Side-chain substitutions in a minibinder against UPF0102 protein ENQ74_14590

The target is UPF0102 protein ENQ74_14590 from Terriglobia.

Target sequence: MGRDAEDAAHRFLQSKGMRIVARNYRTRTGAAEVDLVAMDGSTLVFVEVKSRATSEFGAPDRAIDDAKRRKVLYGAIDFLHRCPQRPAGGIRFDVVSIVAGERPEIVHFRNAFRAEEQALGGRNGNAR

Starting binder: MKIPDAEELEGMSGRQLIELMMKALEEGNKEEFEAAFKAYEKKEDNPWLIQALRIAMQVMEEEENQ

Modelled complex:
């Protein structure tokens, strides 16, 4: 099964009722900053897709390195600044982790950026 | 790079402040970002963008503490 990780994430999020509104969103500078932009009901969601080619899946890595988080935030700010839409449910940042292979394993981490959770008291964290 | 002073920031448009903040984010320059955000917050009522900007500041803050 030769699926692109972004294709797999796209289909997975759709199966959960989310609607993909942009893919590989690039800023005016041309950098690819956000892998997927989706609507989850009335919430606008910026999604980072992680893929692994190894059996390191024993502990799916929900963490994103600091530089990558800044890039995703840069893309989200650009999107929000340039697009007139104002989602009623606000915004969210998710991670979809995929272990590639014969049977890809997909884990969806909702609200995966720690900064917002810490500002809200952080008790339940993101959806694991 | 020169950080505009508070009076210059107050004179900048919301668009100019966003561009300044996006550059500061790319460079990891938390001080420049925070100064521009303070000016932006005073003149703009865009809660979704403000939410994203606050998350960006907190991410840069966490990077500094790690």
């Amino acid at each position: 099964m030769g699926r692109d990780a972004e294709d797999a994430a796209h289909r997975f999020l759709q199966s959960k009722g989310m609607r993909i509104v942009a893919r590989n969103y690039r800023t005016r500078t041309g950098a690819a900053e956000v892998d997927l932009v989706a609507m989850d009901g009335s919430t606008l969601v910026f999604v980072e897709v992680k893929s692994r080619a190894t059996s390191e899946f024993g502990a799916p890595d929900r963490a994103i390195d600091d530089a990558k988080r800044r890039k995703v935030l840069y893309g989200a700010i650009d999107f929000l600044h340039r697009c007139p839409q104002r989602p009623a449910g606000g915004i969210r940042f998710d991670v979809v982790s995929i272990v590639a292979g014969e049977r890809p394993e997909i884990v969806h981490f909702r609200n995966a950026f720690r900064a917002e959770e810490q500002a809200l008291g952080g008790r339940n964290g993101n959806a694991r | 790079m020169k950080i505009p002073d508070a009076e210059e920031l107050e004179g900048m448009s919301g668009r100019q402040l966003i561009e300044l903040m996006m550059k500061a984010l790319e460079e990891g320059n938390k001080e420049e970002f925070e100064a521009a955000f303070k000016a932006y917050e005073k003149k703009e009522d865009n809660p979704w963008l403000i939410q994203a900007l606050r998350i960006a500041m907190q991410v840069m803050e966490e990077e500094e503490n790690q």

All structures and binding outcomes here are predicted by computation, and none has been measured.

Round 1. The starting binder receives A56->E/E63->K in helix 4, where A56 rests on target L73 and E63 forms a salt bridge with target R70 beside target D66. The prediction is a much worse binder. E56 pairs with target R69 and K63 with target D66, but K63 also approaches the positive R69, and the binder shifts, losing helix 2 contacts with target H81. The new salt bridges apparently cannot repay this disturbance.

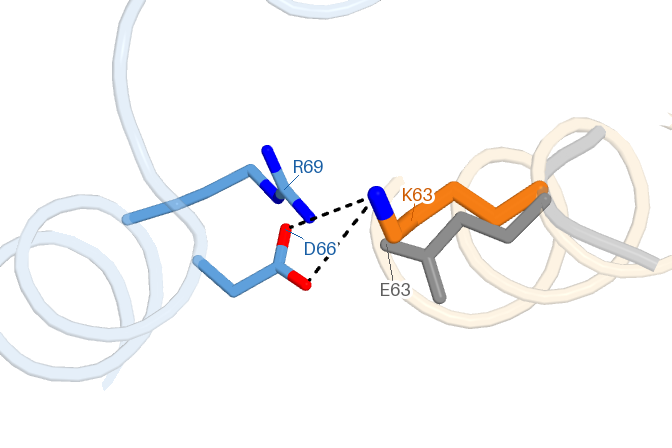
E63->K near target D66 and R69, with the old binder laid onto the new pose, the old side chain gray, the new one orange and target residues blue. In every panel, a dashed line is a polar contact in that particular model; only those that persist from model to model count as bonds in the text.

Round 2. V59->I/E62->S alters a valine lying against target R69 and L73 and a glutamate bridging to target R69 and R114. What it produces in the model is weaker binding. I59 keeps the same partners, while S62 holds none, so the lost salt bridges are the likelier cause.

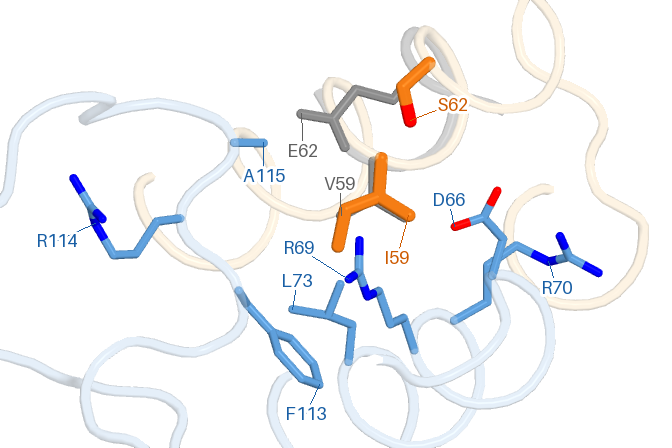
V59->I/E62->S with target R69, L73 and R114.

Round 3. Q58->A/V59->E replaces the same valine and a neighboring glutamine that grazes target E116. In silico, the pair should lower affinity. A58 makes no lasting contact. E59 gains a salt bridge to target R69 as binder E62 loses its own, suggesting that the two carboxylates compete for one arginine.

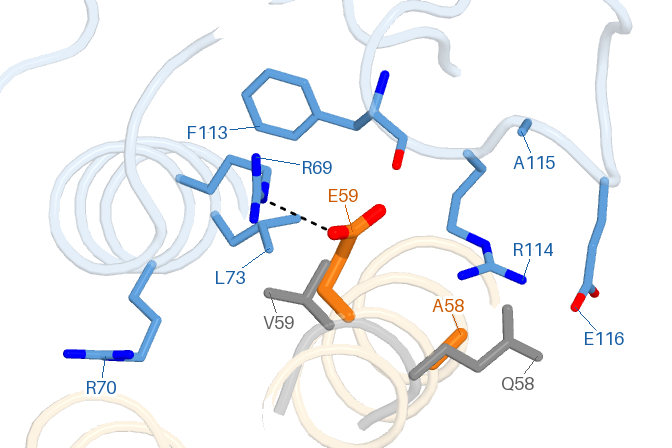
Q58->A/V59->E with target R69, L73 and E116.

Round 4. E26->D/M60->E changes a helix 2 glutamate lying on target Y74 and a helix 4 methionine that brushes target R70. Introduced into the running best, still the starting design, it produces a large predicted loss in binding. D26 hardly reaches the tyrosine, E60 has no steady partner, and binder L25 loses its packing against target R70 and L73. The shorter aspartate may loosen helix 2, though E60 could also contribute.

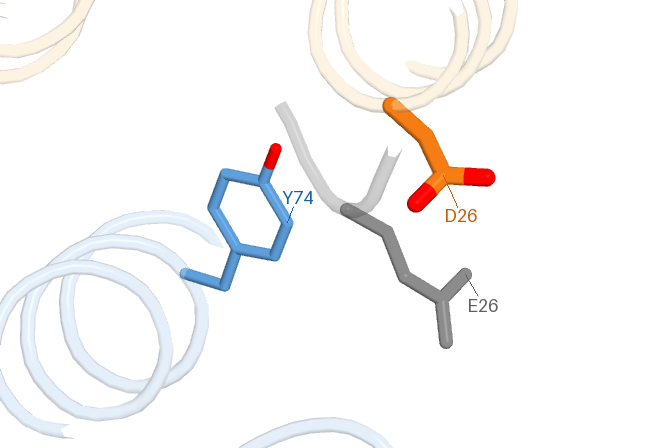
E26->D beside target Y74.

Round 5. M22->I/E62->Y replaces a helix 2 methionine spanning target Y74, I77 and D78, along with the glutamate paired with target R69 and R114. The modelled result is probably a worse binder. I22 misses target D78, and Y62 only skims target Q118. Shorter reach and lost charge pairing are both plausible costs.

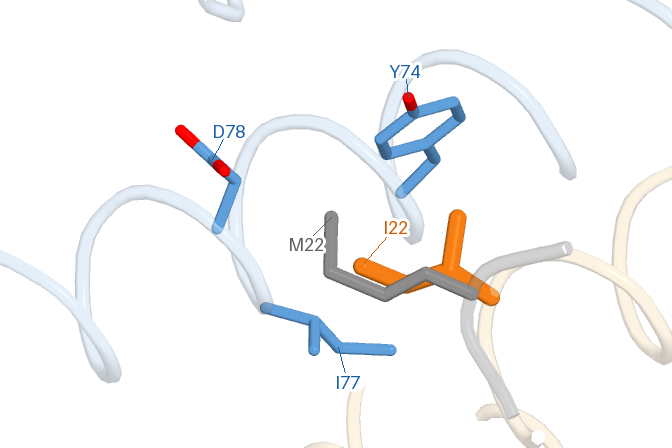
M22->I with target Y74, I77 and D78.

Round 6. E63->Q/Q66->E moves a negative charge to the binder's last residue. Beforehand, E63 pairs with target R70, and binder Q66 lightly touches target D66. What this yields is weaker predicted binding. Q63 makes a hydrogen bond to the arginine and E66 finds no partner, so a neutral amide seems an incomplete replacement for the salt bridge.

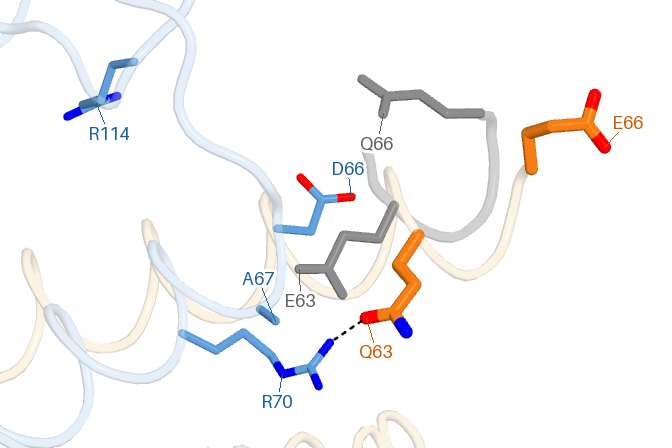
E63->Q/Q66->E near target D66 and R70.

Round 7. I18->P/E26->I changes helix 2 residues that contact target H81 and Y74, respectively. By computation, it should reduce affinity. Both contacts persist and I26 adds target K71, but binder R15 leaves target H81 and binder M22 leaves target D78. Proline, which cannot donate a backbone hydrogen bond, may distort the helix.

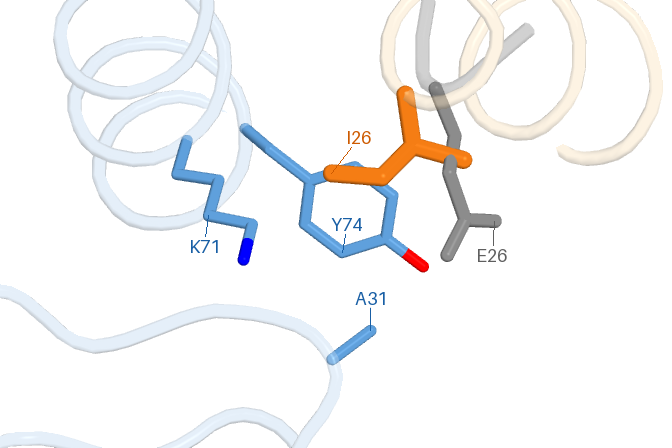
E26->I with target A31, K71 and Y74.

Round 8. V59->A/E61->R trims the valine against target R69 and L73 and reverses a helix 4 charge that has no steady target contact. In the running best, it produces a predicted gain in binding, and both substitutions are carried forward. A59 touches only target R69, and R61 remains free. The contacts do not explain the gain, and neither substitution can be credited alone.

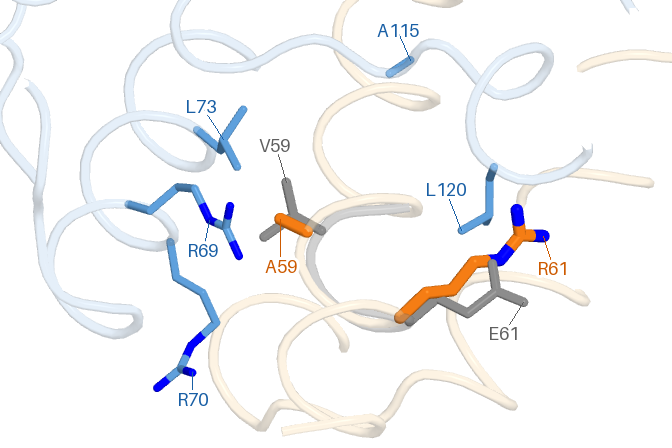
V59->A/E61->R with target R69, R70 and L73.

Round 9. M22->R/E63->Y replaces the methionine over target Y74, I77 and D78 and the glutamate bridging to target R70. The variant is predicted to be a far worse binder. R22 retains only target Y74, while Y63 lies against target D66 and R70 without a salt bridge. Losses on both binder helices probably add together.

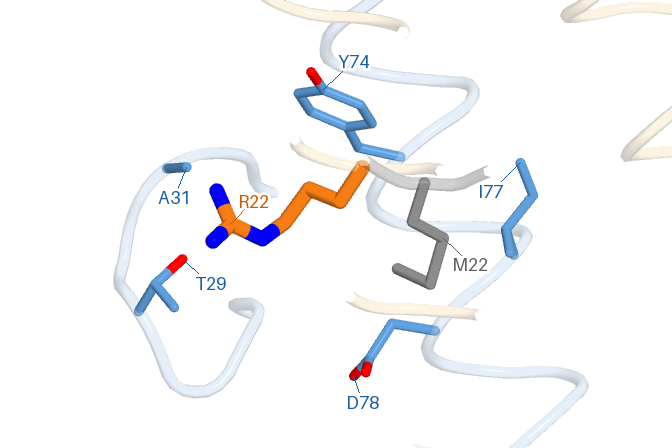
M22->R with target Y74, I77 and D78.

Round 10. R15->S/R61->K exchanges two arginines, the first resting on target H81 from helix 2 and the second without a partner. What results is essentially unaltered predicted binding, and the running best stays. S15 only grazes the histidine and K61 holds nothing, suggesting that the R15 contact contributes little.

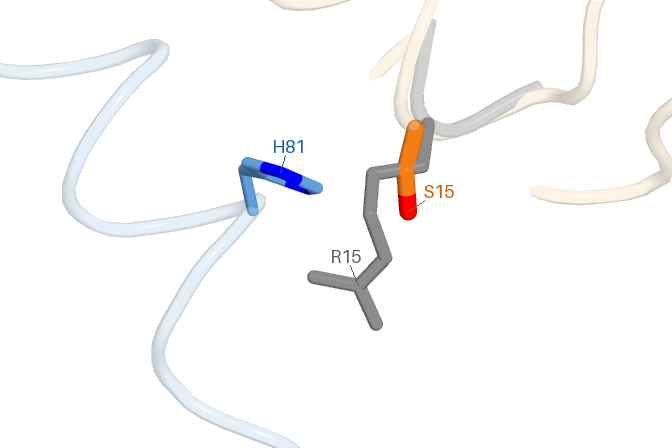
R15->S beside target H81.

Round 11. L49->A/A52->G shrinks two helix 4 residues. L49 sits against target I77 and H81, and A52 lightly touches target L73, I77, L80 and I91. In silico, the pair should lower affinity sharply. The variant cannot be placed reliably, so its contacts are unknown. Removing nonpolar bulk may leave this hydrophobic patch unfilled, and glycine may destabilize the helix.

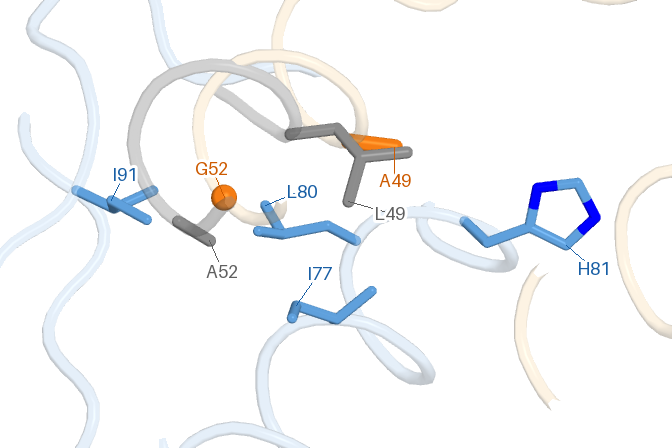
L49->A/A52->G with target I77, L80, H81 and I91.

Round 12. I18->A/E62->K alters the isoleucine on target H81 and the glutamate paired with target R69. Introduced into the running best, it causes a large computed loss in binding. A18 still meets the histidine, but K62 puts a positive charge beside the arginine. Repulsion in place of attraction is a likely cause, consistent with the milder losses in variants carrying neutral residues at 62.

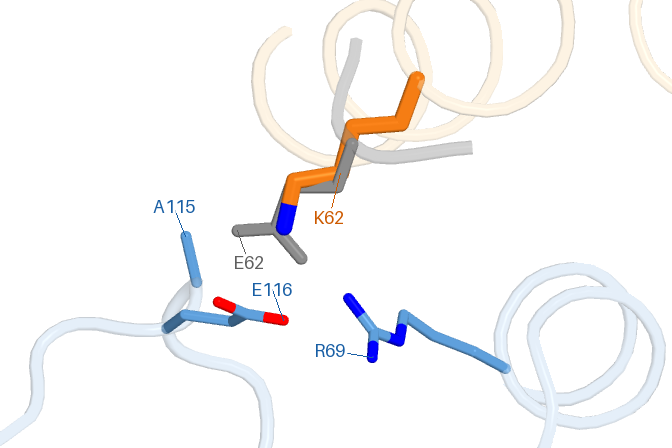
E62->K with target R69, A115 and E116.

Round 13. M22->K/I55->V changes the methionine on target Y74, I77 and D78 and a helix 4 isoleucine among target L73, F93, F113, R114 and A115. What it produces is tighter predicted binding, and both substitutions join the running best. V55 keeps every partner except target A115. K22 preserves the methionine's packing and adds a salt bridge to target D78, neither of which R22 managed in round 9. That may explain the gain, although its effect is not separated from the valine's.

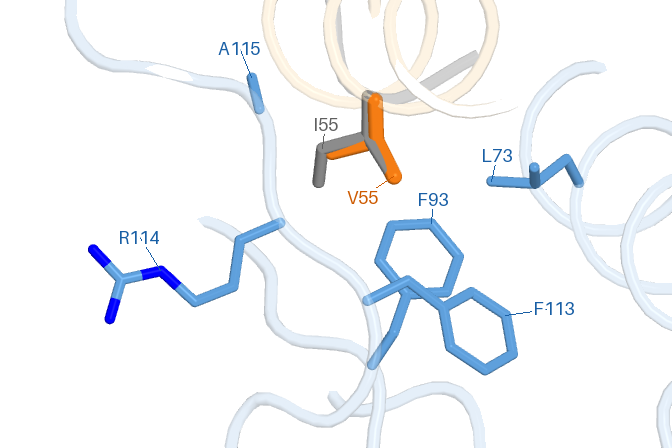
I55->V with target L73, F93, F113, R114 and A115.

Round 14. L25->K/Q51->V replaces a helix 2 leucine set against target R70, L73 and Y74 and a helix 4 glutamine hydrogen-bonded to the backbone of target I91. The prediction is a much poorer binder. No trustworthy arrangement of the complex emerges. Lysine plausibly suits neither the nonpolar surface nor the nearby arginine, and valine's side chain cannot form the hydrogen bond.

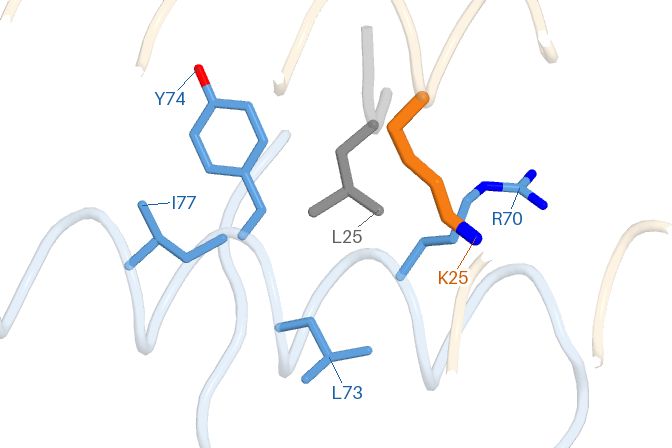
L25->K, laid onto the earlier design's pose, with target R70, L73 and Y74.

Round 15. E19->D/L49->V shortens a helix 2 glutamate that brushes target H81 and the leucine now lying on target I77 and L80. In the model, this should lower affinity. D19 has no lasting contact, and V49 keeps only target L80. As in round 11, position 49 seems to need leucine's reach.

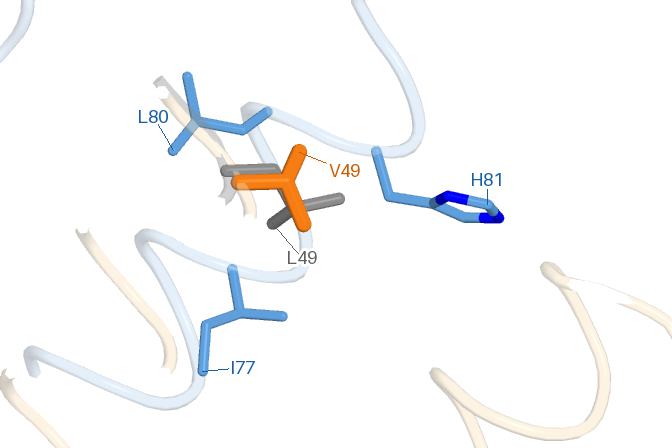
L49->V with target I77, L80 and H81.

Round 16. I18->W/E19->H puts rings at two positions facing target H81, which I18 contacts and E19 skims. Added to the running best, it brings a large predicted loss in binding. H19 has no steady partner, while W18 spreads over target I77, D78 and H81. Binder K22 loses its packing on target I77 and D78, and binder L25 on target L73, so tryptophan appears to crowd out useful neighbors.

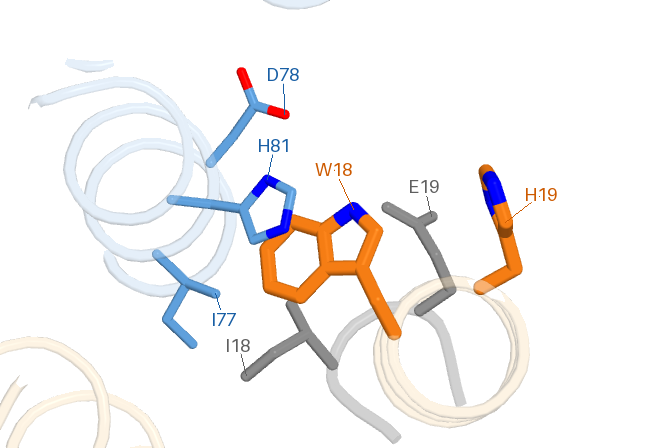
I18->W/E19->H with target I77, D78 and H81.

Round 17. G28->V/W48->D replaces a loop glycine without steady contacts and a helix 4 tryptophan that touches target L44, L80, R86, P87, G90 and I91 and hydrogen-bonds to the P87 backbone. The modelled result is probably a better binder, and it becomes the running best. V28 reaches target R70, while D48 keeps only target P87 and I91. The added valine contact may help, but the contacts do not explain why losing the tryptophan is tolerated.

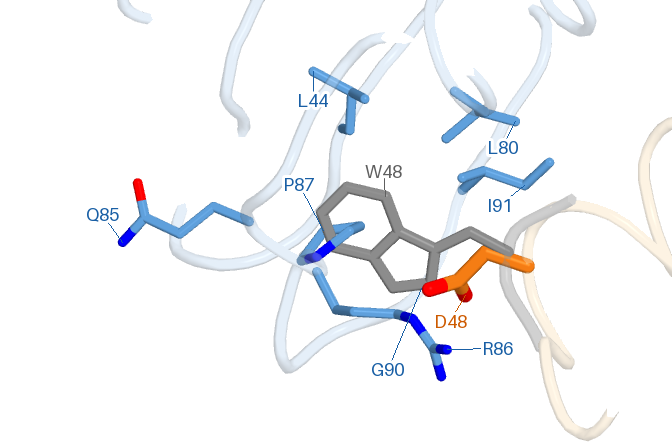
W48->D with target L80, R86, P87 and I91.

The best design overall carries M22->K/G28->V/W48->D/I55->V/V59->A/E61->R and is predicted to bind far better than the starting design, with a confidently modelled interface.

Final binder: MKIPDAEELEGMSGRQLIELMKKALEEVNKEEFEAAFKAYEKKEDNPDLIQALRVAMQAMREEENQ

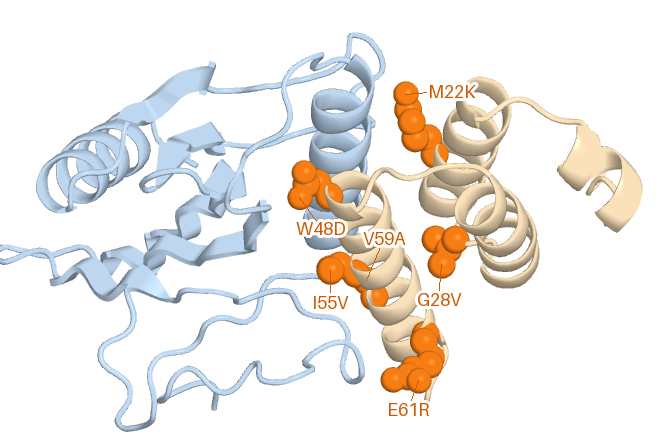
The final complex, with the target pale blue, the binder pale orange and side chains that differ from the start as orange spheres.

Against this target, the predictions favor a nonpolar center bordered by complementary charges. Binder L25, L49, L53, V55 and A56 cover target L73, Y74, I77, L80 and F93, with leucine preferred at 25 and 49. Around them, binder glutamates at 62 and 63 pair with target R69 and R70, and a lysine at 22 combines packing with a salt bridge to target D78. The favored design also has valine at 28, aspartate at 48 and alanine at 59, while positions 15 and 61 appear tolerant.

The predictions disfavor removing or reversing the charges at binder 62 and 63, shortening 26 or 49, placing charge at 25 or 56, and putting proline or tryptophan at 18. Because substitutions always come in pairs here, each preference is an inference. The best supported is to keep glutamate at 62 and 63, since every variant replacing either is predicted to bind more weakly.